# Fitting an antibody to a bacterial RbsD/FucU protein

An arginine sits between two prolines in a surface loop of our target, a bacterial RbsD/FucU transport family protein. Its side chain offers a binder both a greasy stem and a positively charged tip.

Target sequence: MLKGIPSILSPELLKVLMEMGHGDEIVLGDGNFPAASHAKRLVRCDGHGVPELLEAVLALFPLDTYGDQPVSLMAVVPGDPVQPVIWETYGELIGRHLPRAPMGQLERFAFYARAKEAYAIVATSESALYANIILRKGVVT

Starting antibody Fv: VH: QVQLVQSGSEVKKPGASVTVSCKASGYNLTRFSIHWVRQAPGQGLEWIGWINTYRGKTNYGQKFEDRVSMTRETSISTAYMELRSLRSDDTAVYYCLTVMNYVLNYLDYWGQGTLVTVSS VL: DIQMTQSPSTLSASVGDRVTITCRASQTIEKYLAWYQQKPGKAPNILIYKASELQNGVPARFSGGGSGTEFTLTISGLQPDDFATYYCQQYKSTKDTFGQGTKVEIK

Computed backbone of the complex, before any changes:
Amino acid sequence: MLKGIPSILSPELLKVLMEMGHGDEIVLGDGNFPAASHAKRLVRCDGHGVPELLEAVLALFPLDTYGDQPVSLMAVVPGDPVQPVIWETYGELIGRHLPRAPMGQLERFAFYARAKEAYAIVATSESALYANIILRKGVVT
Amino acid sequence: QVQLVQSGSEVKKPGASVTVSCKASGYNLTRFSIHWVRQAPGQGLEWIGWINTYRGKTNYGQKFEDRVSMTRETSISTAYMELRSLRSDDTAVYYCLTVMNYVLNYLDYWGQGTLVTVSS
Amino acid sequence: DIQMTQSPSTLSASVGDRVTITCRASQTIEKYLAWYQQKPGKAPNILIYKASELQNGVPARFSGGGSGTEFTLTISGLQPDDFATYYCQQYKSTKDTFGQGTKVEIK
């Protein structure tokens, strides 16, 4: 463990976060997300939910302000009655760092396609449905 | 109901400091940032800065960086903005506001405004 | 800082008119633009966020458009309650900026 670094962040995850450049993306996948089959680089954070990982990541990870959507969520598919309450938590956590943060939604297959191009995908044990989130790295200022 | 209630009007002399308070009710202050905006008489809106009410980190407009301090006291749900070295062109109504972005909902709450008058 | 320029500064119109206010950013802000309405003695109220998304409770006669550096607010069928000052605001950067405002007056 290191001073100033959230203890939930593994050496592997820290390495990935450090290696990412401006404009690179990272996916935090929920427990049902096909992380292993879609990842260029797979990081396993089994036993953790997305909210606690997201909070820890955002302590270090600058969100991109040069593109149009530094944060992307997977849209609920048409006809699915799920209402992803977890998105309120994501809005709160992200808003602490970028108060009016542009957050958008991608249709399921567009989300999968975007995830395949991401620098890394983090596999989690998040049990909430539609809990996948993509973050784009900005610059440290 | 979410409400931001600001402190009363102030009259100050050039060179003095002023502190405007912003008391939040209807939500936990630490959940969302507080922004400060001012409006001089007959003029448009001017952004001053914001404070992350959870960690206390601030981001100030370049014009104000040397003269403004934003703080909060979470135990009384109150944010503060101090403006130092006042000049006559600092006469304005000062607003606090919070933005609640829940992804599917976008909510914007403003305080009632605080008139600060700077005169000799 | 990203500068926001509104035009016109003042606009005279009659009830029922269609009015358009423009806002130009000094650099691209994609769609990270809000529109506000302010009446005398009152705090501003948000009308539109993300360039074109109507805030809950805002009448459908208000619409927003544009992206990048050029944006519009349109009021279709102006009502007496719409005579006010309108501001655009960018929020792409961590340091917000406002346009100088457009006053919509009764003709």

Numbering runs sequentially along each chain, and antibody residues are marked heavy or light. All structures and binding effects here are inferred by computation, not observed in experiments.

That arginine is target R100. At the start, heavy V99, heavy Y106, light Y91 and light D96 surround it. Each design mutates the best design so far and is compared with it.

(1) Problem: Would heavy N101L with heavy Y106F disrupt binding? Solution: No, predicted binding improves greatly, and both mutations stay. In CDR-H3, heavy 101 trades a hydrogen bond to the target A101 backbone for broader packing against target G91, I94, R100 and M103, a largely nonpolar patch that plausibly suits leucine. Heavy F106 rests against target R100 where tyrosine hydrogen-bonded, and heavy D108 gains a salt bridge to that arginine. Neither mutation can claim sole credit.

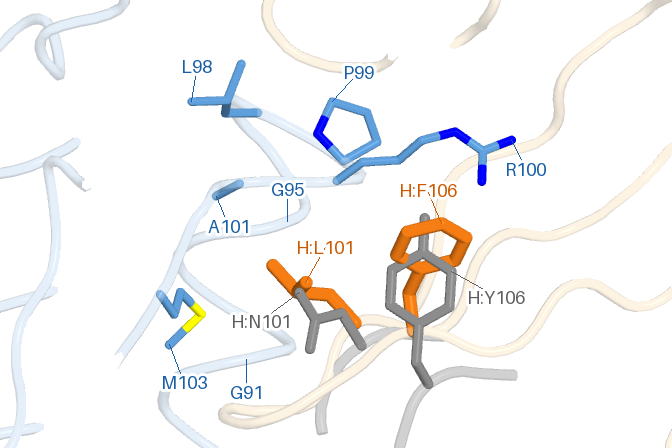
Heavy N101L and Y106F near target G91, R100 and M103, with old side chains gray, new ones orange and target residues blue. Throughout, dashed lines are the polar contacts of just the one model drawn; the text follows the consensus of the predictions, so the two can differ.

(2) Problem: If light Y91F and D96G were the only differences, would binding remain the same? Solution: No, it is predicted to fall sharply. Both original CDR-L3 residues lie against target R100, and the aspartate forms a salt bridge with it. The mutant cannot be placed reliably. Losing that negative charge is a likely cause, though the tyrosine's hydroxyl may matter too.

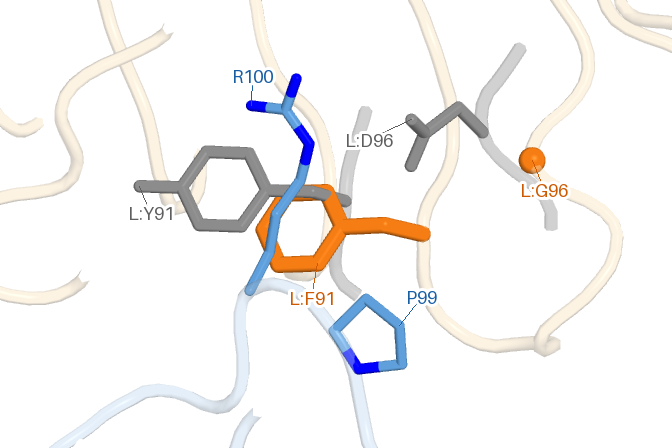
Light Y91F and D96G beside target P99 and R100.

(3) Problem: Do heavy F32K and L101Y make a better or a worse binder? Solution: A much worse one, by prediction. Heavy F32, in CDR-H1, leans on target E92, while heavy L101 fills the nonpolar patch. Lysine might seem a natural partner for glutamate, but no dependable binding mode emerges. Tyrosine may also be too bulky for the patch.

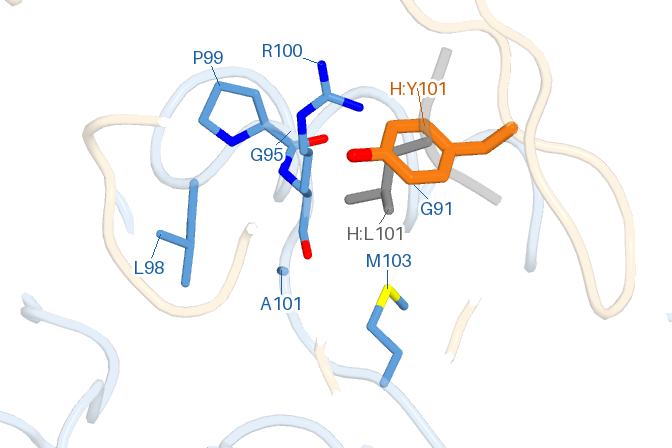
Heavy L101Y laid onto the earlier design's pose, near target G91, R100 and M103.

(4) Problem: Does heavy F32V weaken or strengthen binding? Solution: It greatly weakens predicted binding. The ring that touches target E92 is gone, and the antibody's position becomes uncertain. This single mutation shows that phenylalanine matters here, perhaps because it also supports the binding loops.

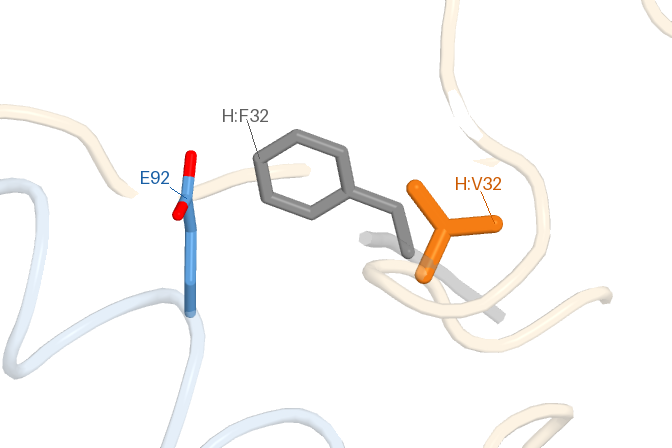
Heavy F32V beside target E92.

(5) Problem: Would heavy R31K disrupt binding? Solution: No, it enhances predicted binding and is kept. Lysine preserves arginine's packing and salt bridge with target E92, while light D96 loses some packing on target R100. These contacts don't explain the gain.

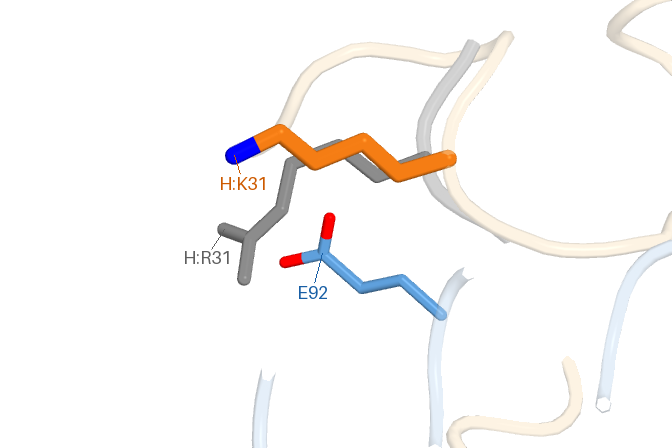
Heavy R31K beside target E92.

(6) Problem: With light K92R as the only difference, would binding remain the same? Solution: Yes, the prediction is about level, so lysine stays. This CDR-L3 lysine touches target Y66 and hydrogen-bonds to its backbone. Arginine also bonds to target Y66 and reaches target T65, apparently an even exchange.

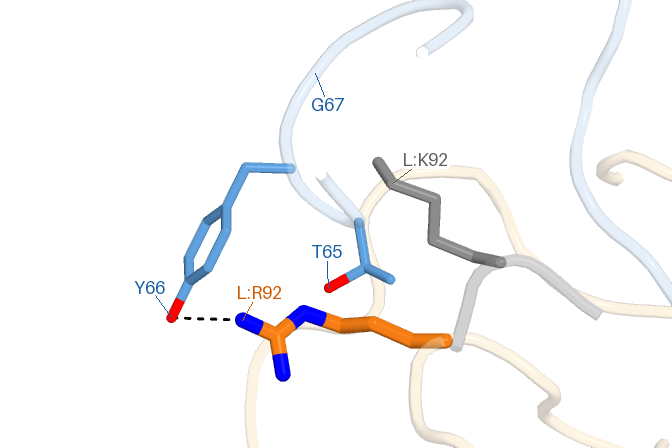
Light K92R near target T65, Y66 and G67.

(7) Problem: Do heavy L101F and F106W make this binder better or worse? Solution: Far worse, the prediction says. Both mutations enlarge side chains that press against target R100, and the modelled complex no longer settles into a trustworthy arrangement. Crowding is a reasonable guess, though either mutation could be responsible.

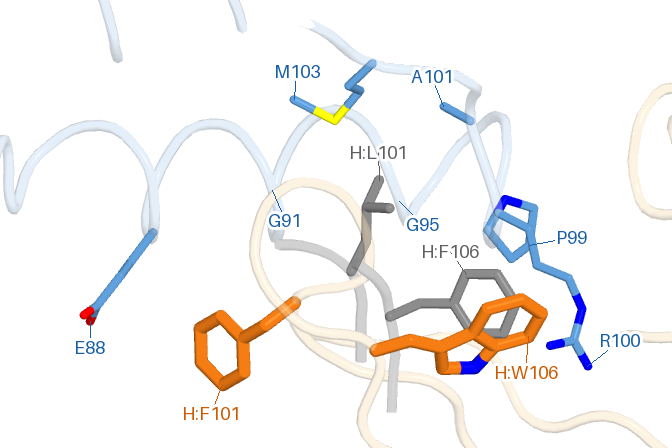
Heavy L101F and F106W laid onto the earlier design's pose, near target G91, R100 and M103.

(8) Problem: Do heavy D108E and light E30N weaken or strengthen binding? Solution: They strengthen predicted binding, and both carry forward. Heavy E108 keeps the salt bridge to target R100. In CDR-L1, light E30 only grazes target G67 and D68, whereas asparagine hydrogen-bonds to the backbone of target Y66 and G67. Removing a negative charge near target D68 may also help. Light Y32 gains a bond to that aspartate's backbone, while light Y36 loses one to target R100.

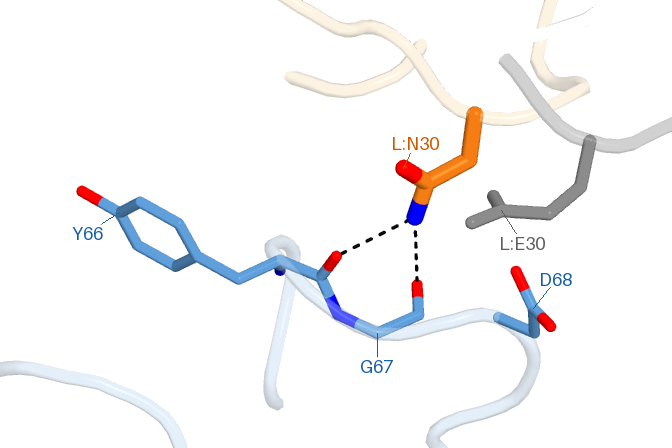
Light E30N near target Y66, G67 and D68.

(9) Problem: Would heavy L101I with light T94S disrupt binding? Solution: Yes, predicted binding suffers badly. Isoleucine retains most of leucine's neighbours but exchanges target I94 for P99. Light 94 loses its faint contact with target H97 and L98. Isoleucine's earlier branching may fit the patch poorly, but the two effects cannot be separated.

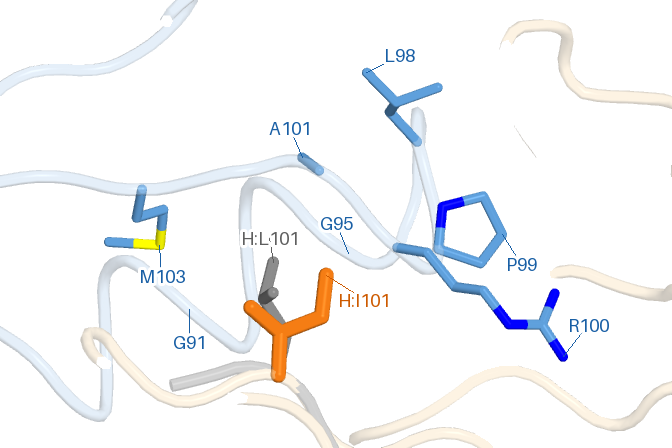
Heavy L101I near target G91, P99, R100 and M103.

(10) Problem: If only heavy L104F and F106P changed, would binding hold steady? Solution: No, it is expected to drop steeply. In CDR-H3, heavy L104 merely brushes target Q105, while phenylalanine there packs against both target W87 and Q105. However, proline at heavy 106 gives up the contact with target R100 and may distort the loop. Contacts with target P99 and D68 also disappear elsewhere.

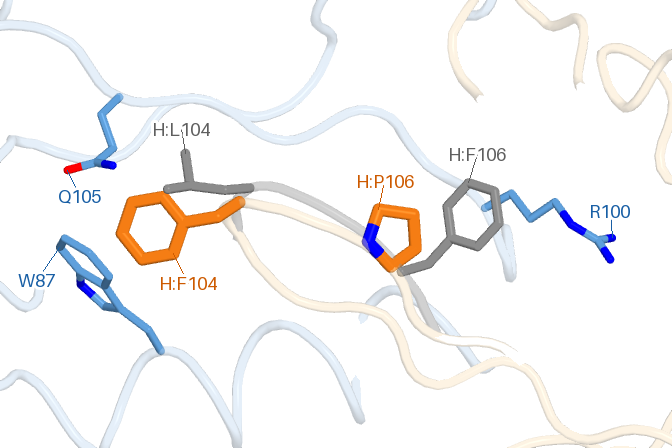
Heavy L104F and F106P near target W87, R100 and Q105.

(11) Problem: Does heavy F32M give a better or a worse binder? Solution: A far worse one, as computed. Methionine fails to hold phenylalanine's contact with target E92, and a new hydrogen bond from heavy Y27 to that glutamate does not compensate. Together with the valine result, this suggests that hydrophobicity alone cannot replace the ring.

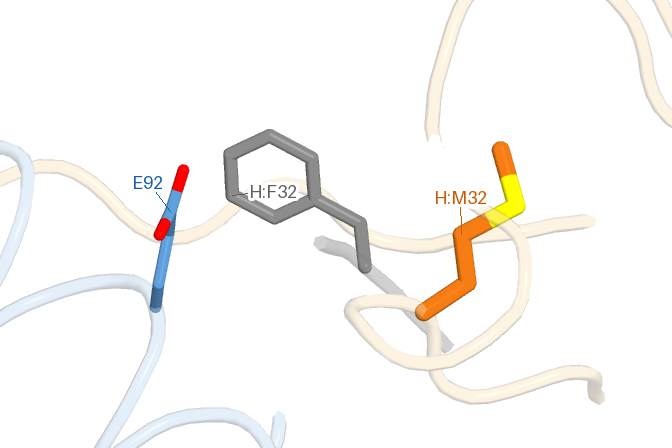
Heavy F32M beside target E92.

(12) Problem: Do light K92R and S93D weaken or strengthen binding? Solution: Predicted binding strengthens, and both are kept. Light K92 now just packs against target T65, whereas arginine adds a hydrogen bond to it and touches target Y66. Light D93 meets target T65 where serine had no lasting contact. Light N30 also takes over from light Y32 in bonding to target D68. Arginine alone was neutral in an earlier background, so the aspartate or the pairing may be what helps.

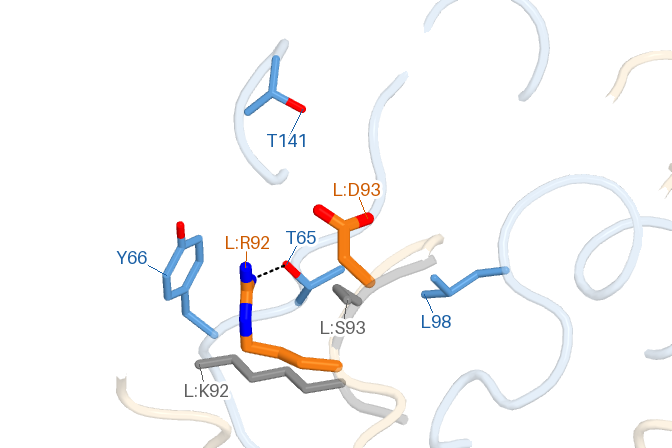
Light K92R and S93D near target T65 and Y66.

(13) Problem: Would heavy L104G disrupt binding? Solution: No, modelled binding improves, and glycine stays. Leucine only skims target Q105, while glycine makes a backbone-to-backbone hydrogen bond with target M103. Heavy V103 gains packing against that methionine, and light K50 bonds to target Q69. Glycine's small size and flexibility probably let the loop settle closer.

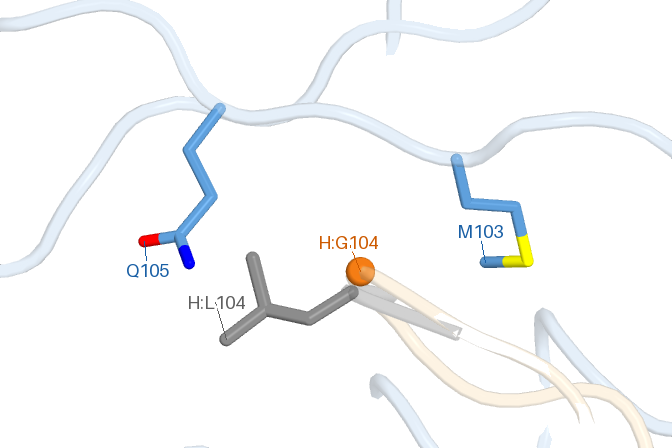
Heavy L104G near target M103 and Q105.

(14) Problem: With light Q89L as the only difference, would binding remain the same? Solution: Yes, it is predicted to be comparable, so glutamine stays. Either side chain makes only glancing contact with target R100, which may explain why this CDR-L3 position tolerates the swap.

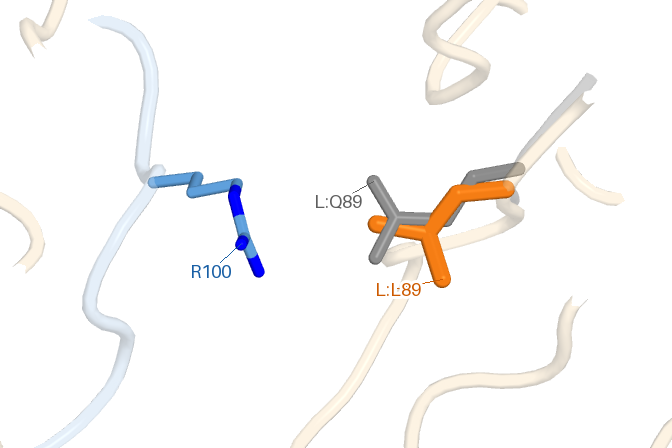
Light Q89L beside target R100.

The best overall is design 13, predicted to bind far better than the start, with a confidently modelled interface. It carries heavy R31K, N101L, L104G, Y106F and D108E, plus light E30N, K92R and S93D.

Final sequence: VH: QVQLVQSGSEVKKPGASVTVSCKASGYNLTKFSIHWVRQAPGQGLEWIGWINTYRGKTNYGQKFEDRVSMTRETSISTAYMELRSLRSDDTAVYYCLTVMLYVGNFLEYWGQGTLVTVSS VL: DIQMTQSPSTLSASVGDRVTITCRASQTINKYLAWYQQKPGKAPNILIYKASELQNGVPARFSGGGSGTEFTLTISGLQPDDFATYYCQQYRDTKDTFGQGTKVEIK

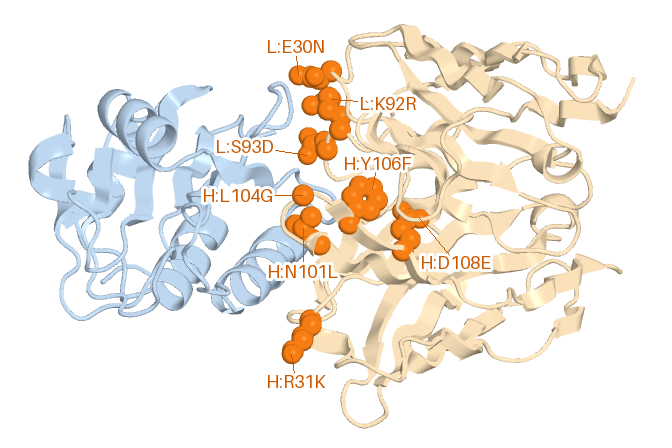
The final complex, with the target pale blue, the antibody pale orange and side chains that differ from the start as orange spheres.

So what does this target want? The predictions favor enclosing target R100 with rings at heavy 106 and light 91 and acidic partners at heavy 108 and light 96. They favor leucine at heavy 101 for the nonpolar patch, and glycine at heavy 104 against the target M103 backbone. Target E92 suits lysine at heavy 31 and phenylalanine at heavy 32, while the target loop from T65 to Q69 suits polar partners at light 30, 50, 92 and 93. Heavy W50, N52 and Y54, never varied here, cover target R96.

Above all, the predictions argue against replacing heavy F32. Judging from paired mutations only, they also discourage aromatics or isoleucine at heavy 101, tryptophan or proline at heavy 106, and removing the charge at light 96.